# Side-chain swaps in a minibinder against a Vagococcus DUF4809 family protein

The target was a DUF4809 family protein from Vagococcus.

Target sequence: MKTATITSTMDLTQGGCNACGPVESLLYSMELDQQTLALEELRVSSLVMAIVLHEGWSQAFKVEMIDEYMLYKKGDKEIKLVEDYNQLTYISSTDSITLADNYSDQAELFSQTNRVLTEMFEVAAINFIA

Starting binder: RRRARFPLRRVRRDPSRVFRAVRRYVRYLRGEDGAPFDLTVYLDRDKGRYELDFEGDDDIADRIIAFLEDFLARQ

Backbone model:
Amino acid sequence: MKTATITSTMDLTQGGCNACGPVESLLYSMELDQQTLALEELRVSSLVMAIVLHEGWSQAFKVEMIDEYMLYKKGDKEIKLVEDYNQLTYISSTDSITLADNYSDQAELFSQTNRVLTEMFEVAAINFIA
Amino acid sequence: RRRARFPLRRVRRDPSRVFRAVRRYVRYLRGEDGAPFDLTVYLDRDKGRYELDFEGDDDIADRIIAFLEDFLARQ
Repeated sequence: MKTATITSTMDLTQGGCNACGPVESLLYSMELDQQTLALEELRVSSLVMAIVLHEGWSQAFKVEMIDEYMLYKKGDKEIKLVEDYNQLTYISSTDSITLADNYSDQAELFSQTNRVLTEMFEVAAINFIA
Repeated sequence: RRRARFPLRRVRRDPSRVFRAVRRYVRYLRGEDGAPFDLTVYLDRDKGRYELDFEGDDDIADRIIAFLEDFLARQ
């Protein structure tokens, strides 16, 4: 089982001195397999994306007429992600799972992330350390 | 039918920002005009670029391409 270490850095730089430079308040990174992966937010969709791209999946955003989804591919496998306000639906050729993107309980966030990784992407569960 | 390529600077920013921005902009466009179209925005990590393939109204293609060019320039 691989271990992913998540680090957050709170930037408390006071903004508003000069309107040209926005101030970022919180940054994440994730160390996995001796690589540092950028992590935009601590949500299921962001964690899954960072990990599956690291594991060799490709990613594309698609619109087909009026439908939109994210498409993940590896070999002959395809996983669609339909995202609609705090709700994710991951769809394979044989299954689908629907879950929230945000969880206030961090243990639940990691558990649900591992559920997606193992059930949809065939990626072994990750030991998350935050 | 439109195709565009967007070279990636060597800033290892989270690609999910790009895809979420495009999704949000597509939803904005559909709020103005619900005309259907086909779009693919693909990240080619080996070639270090985003690729766009579009079929639909040329005005919509122009707006999406301009949005993505501007967003990637600001990274």

Nothing was measured: all structures and effects on binding are computed predictions.

## Candidate 1

The binder received glutamate in place of Arg20, proline in place of Arg23, aspartate in place of Leu39 and threonine in place of Val41. The helical arginines had formed salt bridges with target Glu40, Glu41 and Glu83, while the strand residues had paired with target Val63 and Phe61.

Predicted affinity fell sharply, and no reliable complex emerged. Charge repulsion, a disrupted helix and lost hydrophobic packing could each have contributed.

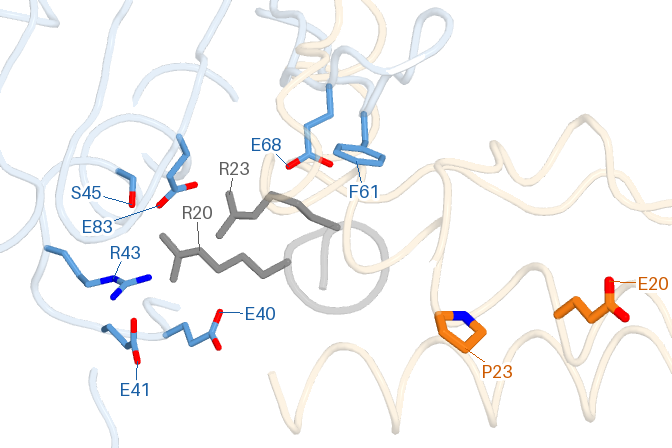
Glu20 and Pro23 overlaid on the earlier pose near target Glu40, Glu41 and Glu83, with old side chains gray, new ones orange and target residues blue. Only one of the repeated predictions is pictured each time, with dashes for its possible hydrogen bonds; the text counts only contacts that most of the models share.

## Candidate 2

Tyrosine was put in place of both Asp14, which had lain against the like-charged target Glu40, and Arg23.

Predicted affinity was essentially unchanged, so the starting design remained the current lead. Tyr14 packed against target Leu27 and residues 38–40, and Tyr23 still touched target Phe61, Glu68 and Glu83. New packing may have offset lost salt bridges.

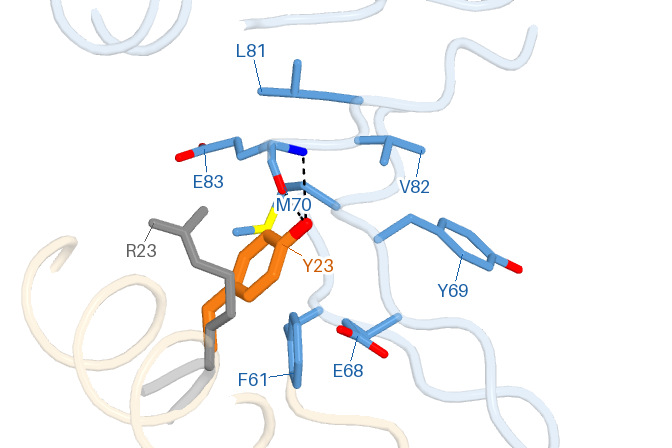
Tyrosine in place of Arg23, beside target Phe61, Glu68 and Glu83.

## Candidate 3

This candidate had proline in place of Ser16, a helix residue touching target Glu40 and Met49, and arginine in place of Leu39, which had rested on target Phe61 and Val63.

It scored far below the current lead, without a dependable pose. Proline may have strained the helix, and arginine probably suited the hydrophobic patch poorly.

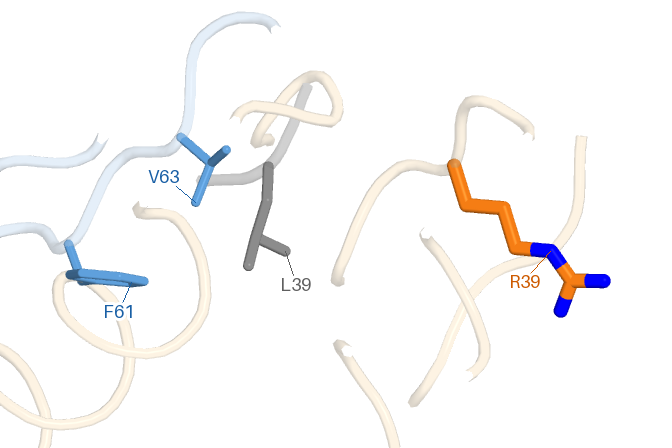
Arg39 overlaid on the earlier pose, near target Phe61 and Val63.

## Candidate 4

Alanine in place of Arg20, the partner of target Glu40, Glu41, Ser45 and Ser46, accompanied isoleucine in place of Leu39.

The predicted effect was strongly negative. Ala20 made no lasting contact, and Ile39 kept target Val63 but lost Phe61. Either loss could have been responsible.

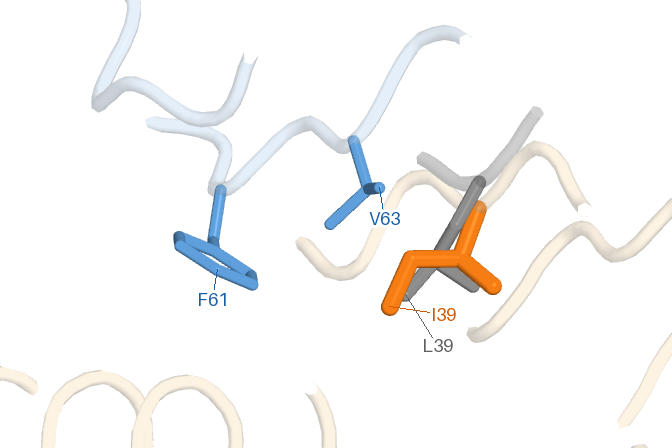
Isoleucine in place of Leu39, with target Phe61 and Val63.

## Candidate 5

The swaps were valine in place of Asp14, beside target Glu40, and glutamate in place of Tyr42, a strand residue lying on target Ala60.

Predicted affinity rose, making this the current lead. Val14 only grazed the target, and Glu42 retained the Ala60 contact. Relieving acid–acid repulsion may have helped, although candidate 2 also removed Asp14 without a net gain.

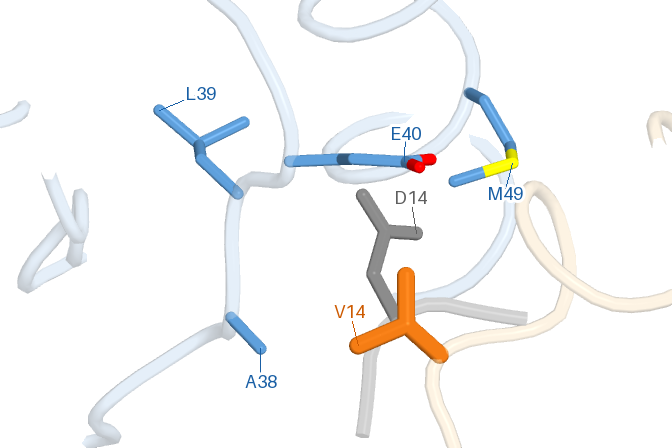
Valine in place of Asp14, near target Ala38 and Glu40.

## Candidate 6

Glutamate went in place of Arg27, whose helix position had allowed a salt bridge to target Glu68, and asparagine in place of Leu39 on the strand.

The candidate badly underperformed in silico and could not be placed with confidence. An acid facing Glu68 and a polar group facing target Phe61 and Val63 were both plausible causes.

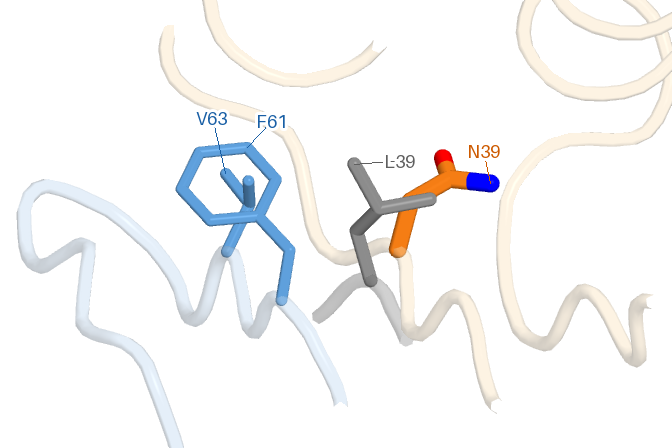
Asparagine in place of Leu39, with target Phe61 and Val63.

## Candidate 7

Alanine stood in place of Pro15, which had brushed target Leu53 and Gln59, and asparagine in place of Asp38, hydrogen-bonded to the target's Met65 backbone.

The pair was predicted to be harmless but was not carried forward. Ala15 remained peripheral and Asn38 preserved the hydrogen bond, which apparently needed no charge.

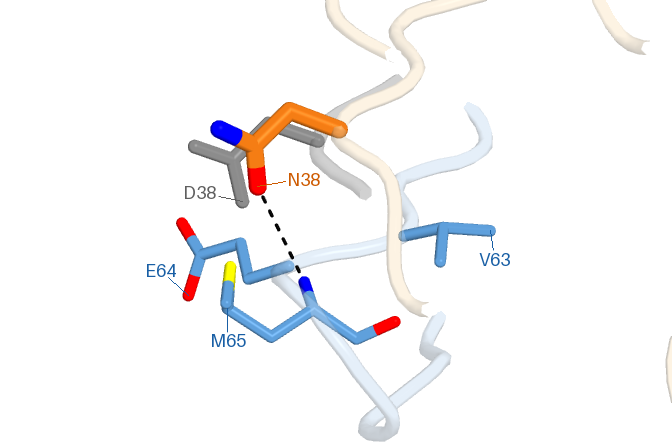
Asparagine in place of Asp38, beside target Met65.

## Candidate 8

This binder carried isoleucine in place of Val14, glutamate in place of Arg20, tyrosine in place of Phe37 and phenylalanine in place of Leu39. The first two positions had faced target Glu40, and the others had packed on target Val63.

Predicted affinity dropped steeply. Ile14 and Phe39 both packed against the target, but Glu20 lay near its Glu83, and Tyr37 lost the backbone bond to its Met65. Repulsion and looser strand pairing were likely contributors.

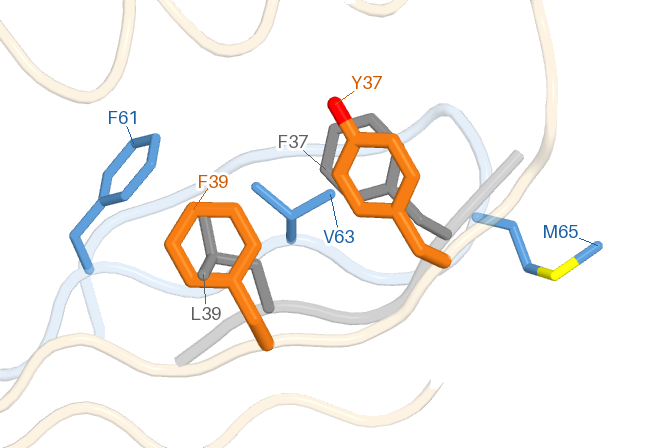
Phe39 and Tyr37 with target Phe61, Val63 and Met65.

## Candidate 9

The only swap was glutamate in place of Arg12, a helix residue without a persistent target contact.

It outperformed the current lead in silico and replaced it. Glu12 likewise stayed clear of the target, although binder Phe19 gained packing on target Met49. The contacts did not clearly explain the gain.

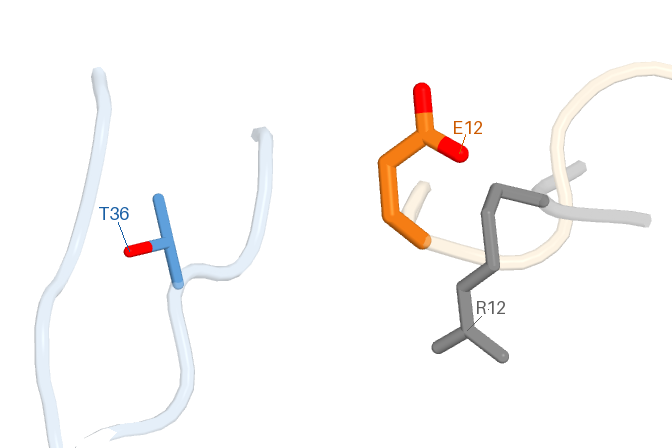
Glutamate in place of Arg12, with target Thr36.

## Candidate 10

Methionine was introduced in place of Pro15, which now packed on target Met49.

The swap was predicted to be harmful. Met15 only skimmed target Met49 and Leu53, and binder Phe19 lost its Met49 contact. The long, flexible side chain may have fitted less well than a compact one.

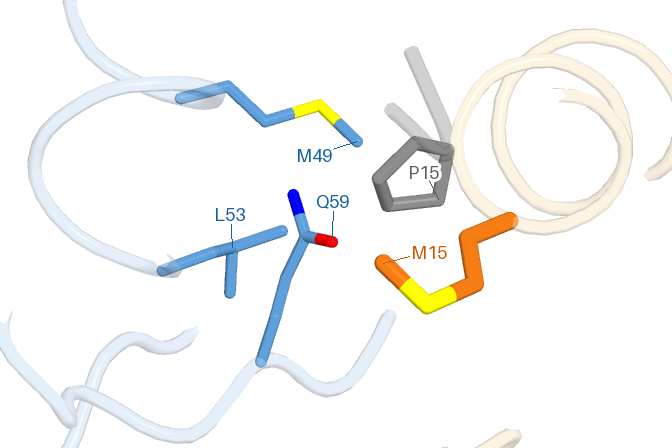
Methionine in place of Pro15, near target Met49 and Leu53.

## Candidate 11

Asparagine was tried in place of Arg27, which had engaged target Glu68 and the Glu83 backbone.

This candidate scored below the current lead. Asn27 hardly reached Glu68, and binder Arg23 took over both polar interactions. The acidic patch seemed to favor a long, positive side chain at position 27.

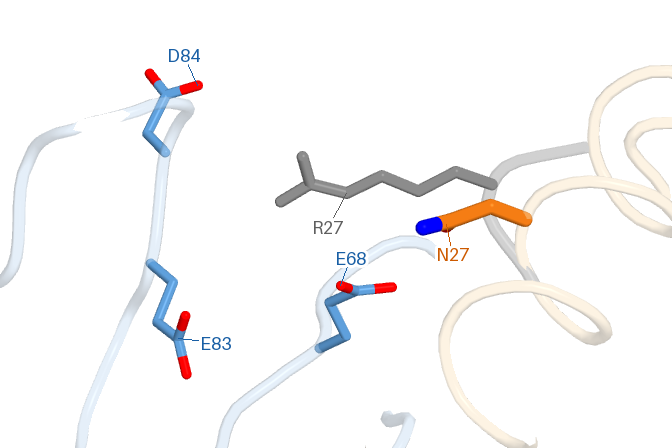
Asparagine in place of Arg27, near target Glu68, Glu83 and Asp84.

## Candidate 12

Alanine in place of Pro15 and aspartate in place of Ser16 altered two contacts with target Met49. They came with leucine in place of Val22, on target Phe61, and asparagine in place of Asp38, at target Met65.

The predicted effect was positive, and all four swaps entered the current lead. Asp16 hydrogen-bonded to target Ser46, while Leu22 and binder Val26 both packed on Phe61. Since the other two swaps had been neutral together, Asp16 or Leu22 probably mattered more, though neither was isolated.

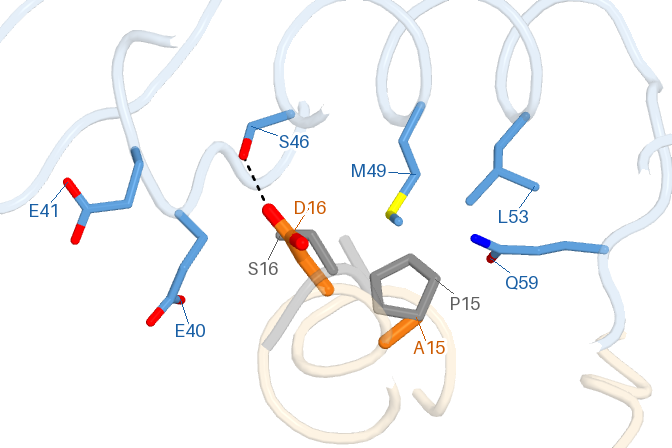
Asp16 and Ala15 with target Glu40, Ser46 and Met49.

## Candidate 13

Proline was put in place of Asp16, which had touched target Glu40, Ser46 and Met49.

Predicted affinity fell markedly. Pro16 packed on target Ala38 and Met49, but the Ser46 hydrogen bond disappeared, as did binder Arg17's salt bridge to Glu40. As in candidate 3, proline may have distorted this helical turn.

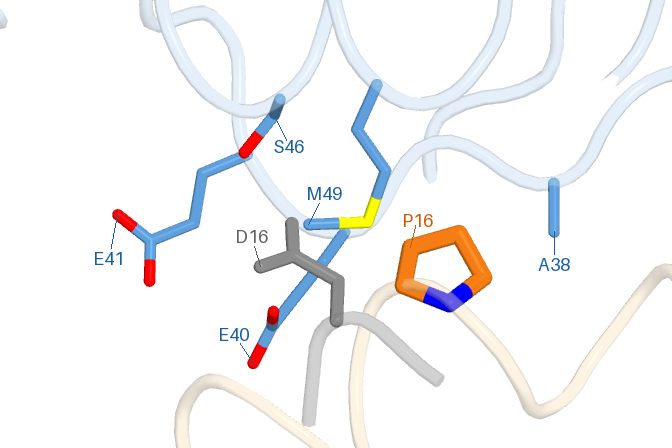
Proline in place of Asp16, near target Ala38, Ser46 and Met49.

## Candidate 14

The helix received isoleucine in place of Arg13, on target Ala38, and lysine in place of Arg30, on target Ile66 and Glu68. The strand received valine in place of Asn38 and phenylalanine in place of Val41, partners of target Met65 and Phe61.

The combination was predicted to be very harmful. Ile13 and Phe41 retained their contacts, but Lys30 lost packing on Ile66 and Val38 could not hydrogen-bond through its side chain. These losses may have loosened one end of the interface.

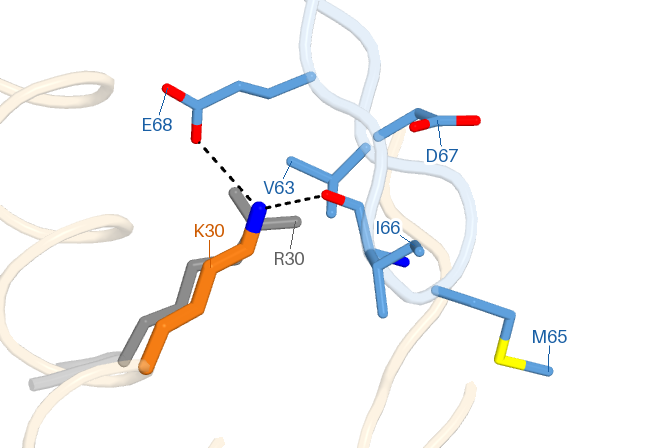
Lysine in place of Arg30, with target Ile66 and Glu68.

## Candidate 15

Arginine in place of Phe19, which had covered target Gln59, Phe61 and Met70, was paired with asparagine in place of Glu42, on target Ala60.

The candidate scored level with the current lead, which was retained. Arg19 kept Met70 and bonded to target Ser45 and Glu83, perhaps compensating for lost aromatic packing. Asn42 made only glancing contact.

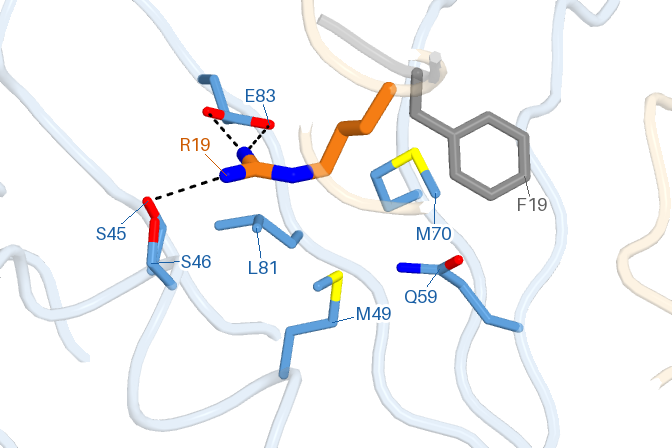
Arginine in place of Phe19, with target Ser45, Met70 and Glu83.

## Candidate 16

The same positions took methionine in place of Phe19 and proline in place of Glu42.

This pair scored far below the current lead. Met19 still packed on target Phe61 and Met70, but the binder's strand lost contacts with target Lys62 and Leu53. Proline, lacking a backbone NH, may have disturbed that strand.

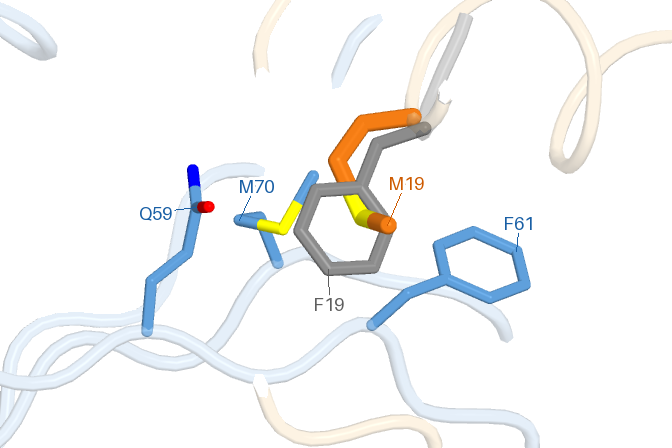
Methionine in place of Phe19, with target Gln59, Phe61 and Met70.

## Overall best design and target preferences

Candidate 12, which incorporated the swaps of candidates 5 and 9, was best overall. It scored far above the starting binder, with a confidently predicted interface.

Final sequence: RRRARFPLRRVERVADRVFRALRRYVRYLRGEDGAPFNLTVELDRDKGRYELDFEGDDDIADRIIAFLEDFLARQ

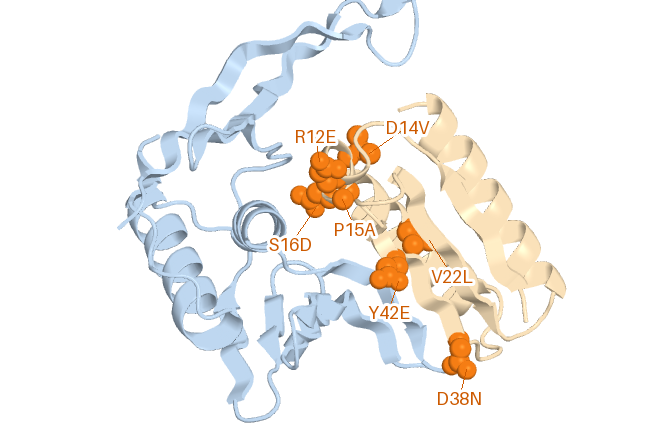
The final complex, with the target pale blue, the binder pale orange and changed side chains as orange spheres.

The predictions favored a binder whose residues 37–43 paired backbone to backbone with target residues 59–65, with hydrophobic side chains at 22, 26, 37 and 39 covering target Phe61 and Val63. Arginines at 23, 27 and 30 met the target's Glu68, Glu83 and Asp84, with the clearest support for Arg27. Tyr23 and Arg19 were tolerated alongside other swaps. Hydrogen-bonding side chains suited positions 16 and 38, a compact one suited 15, and glutamate was preferred to arginine at 12.

The predictions disfavored proline at 16 and methionine at 15. Proline at 23 or 42, acids at 20 or 27, and every replacement of Leu39 also appeared only in poorly scoring candidates, although always with other swaps.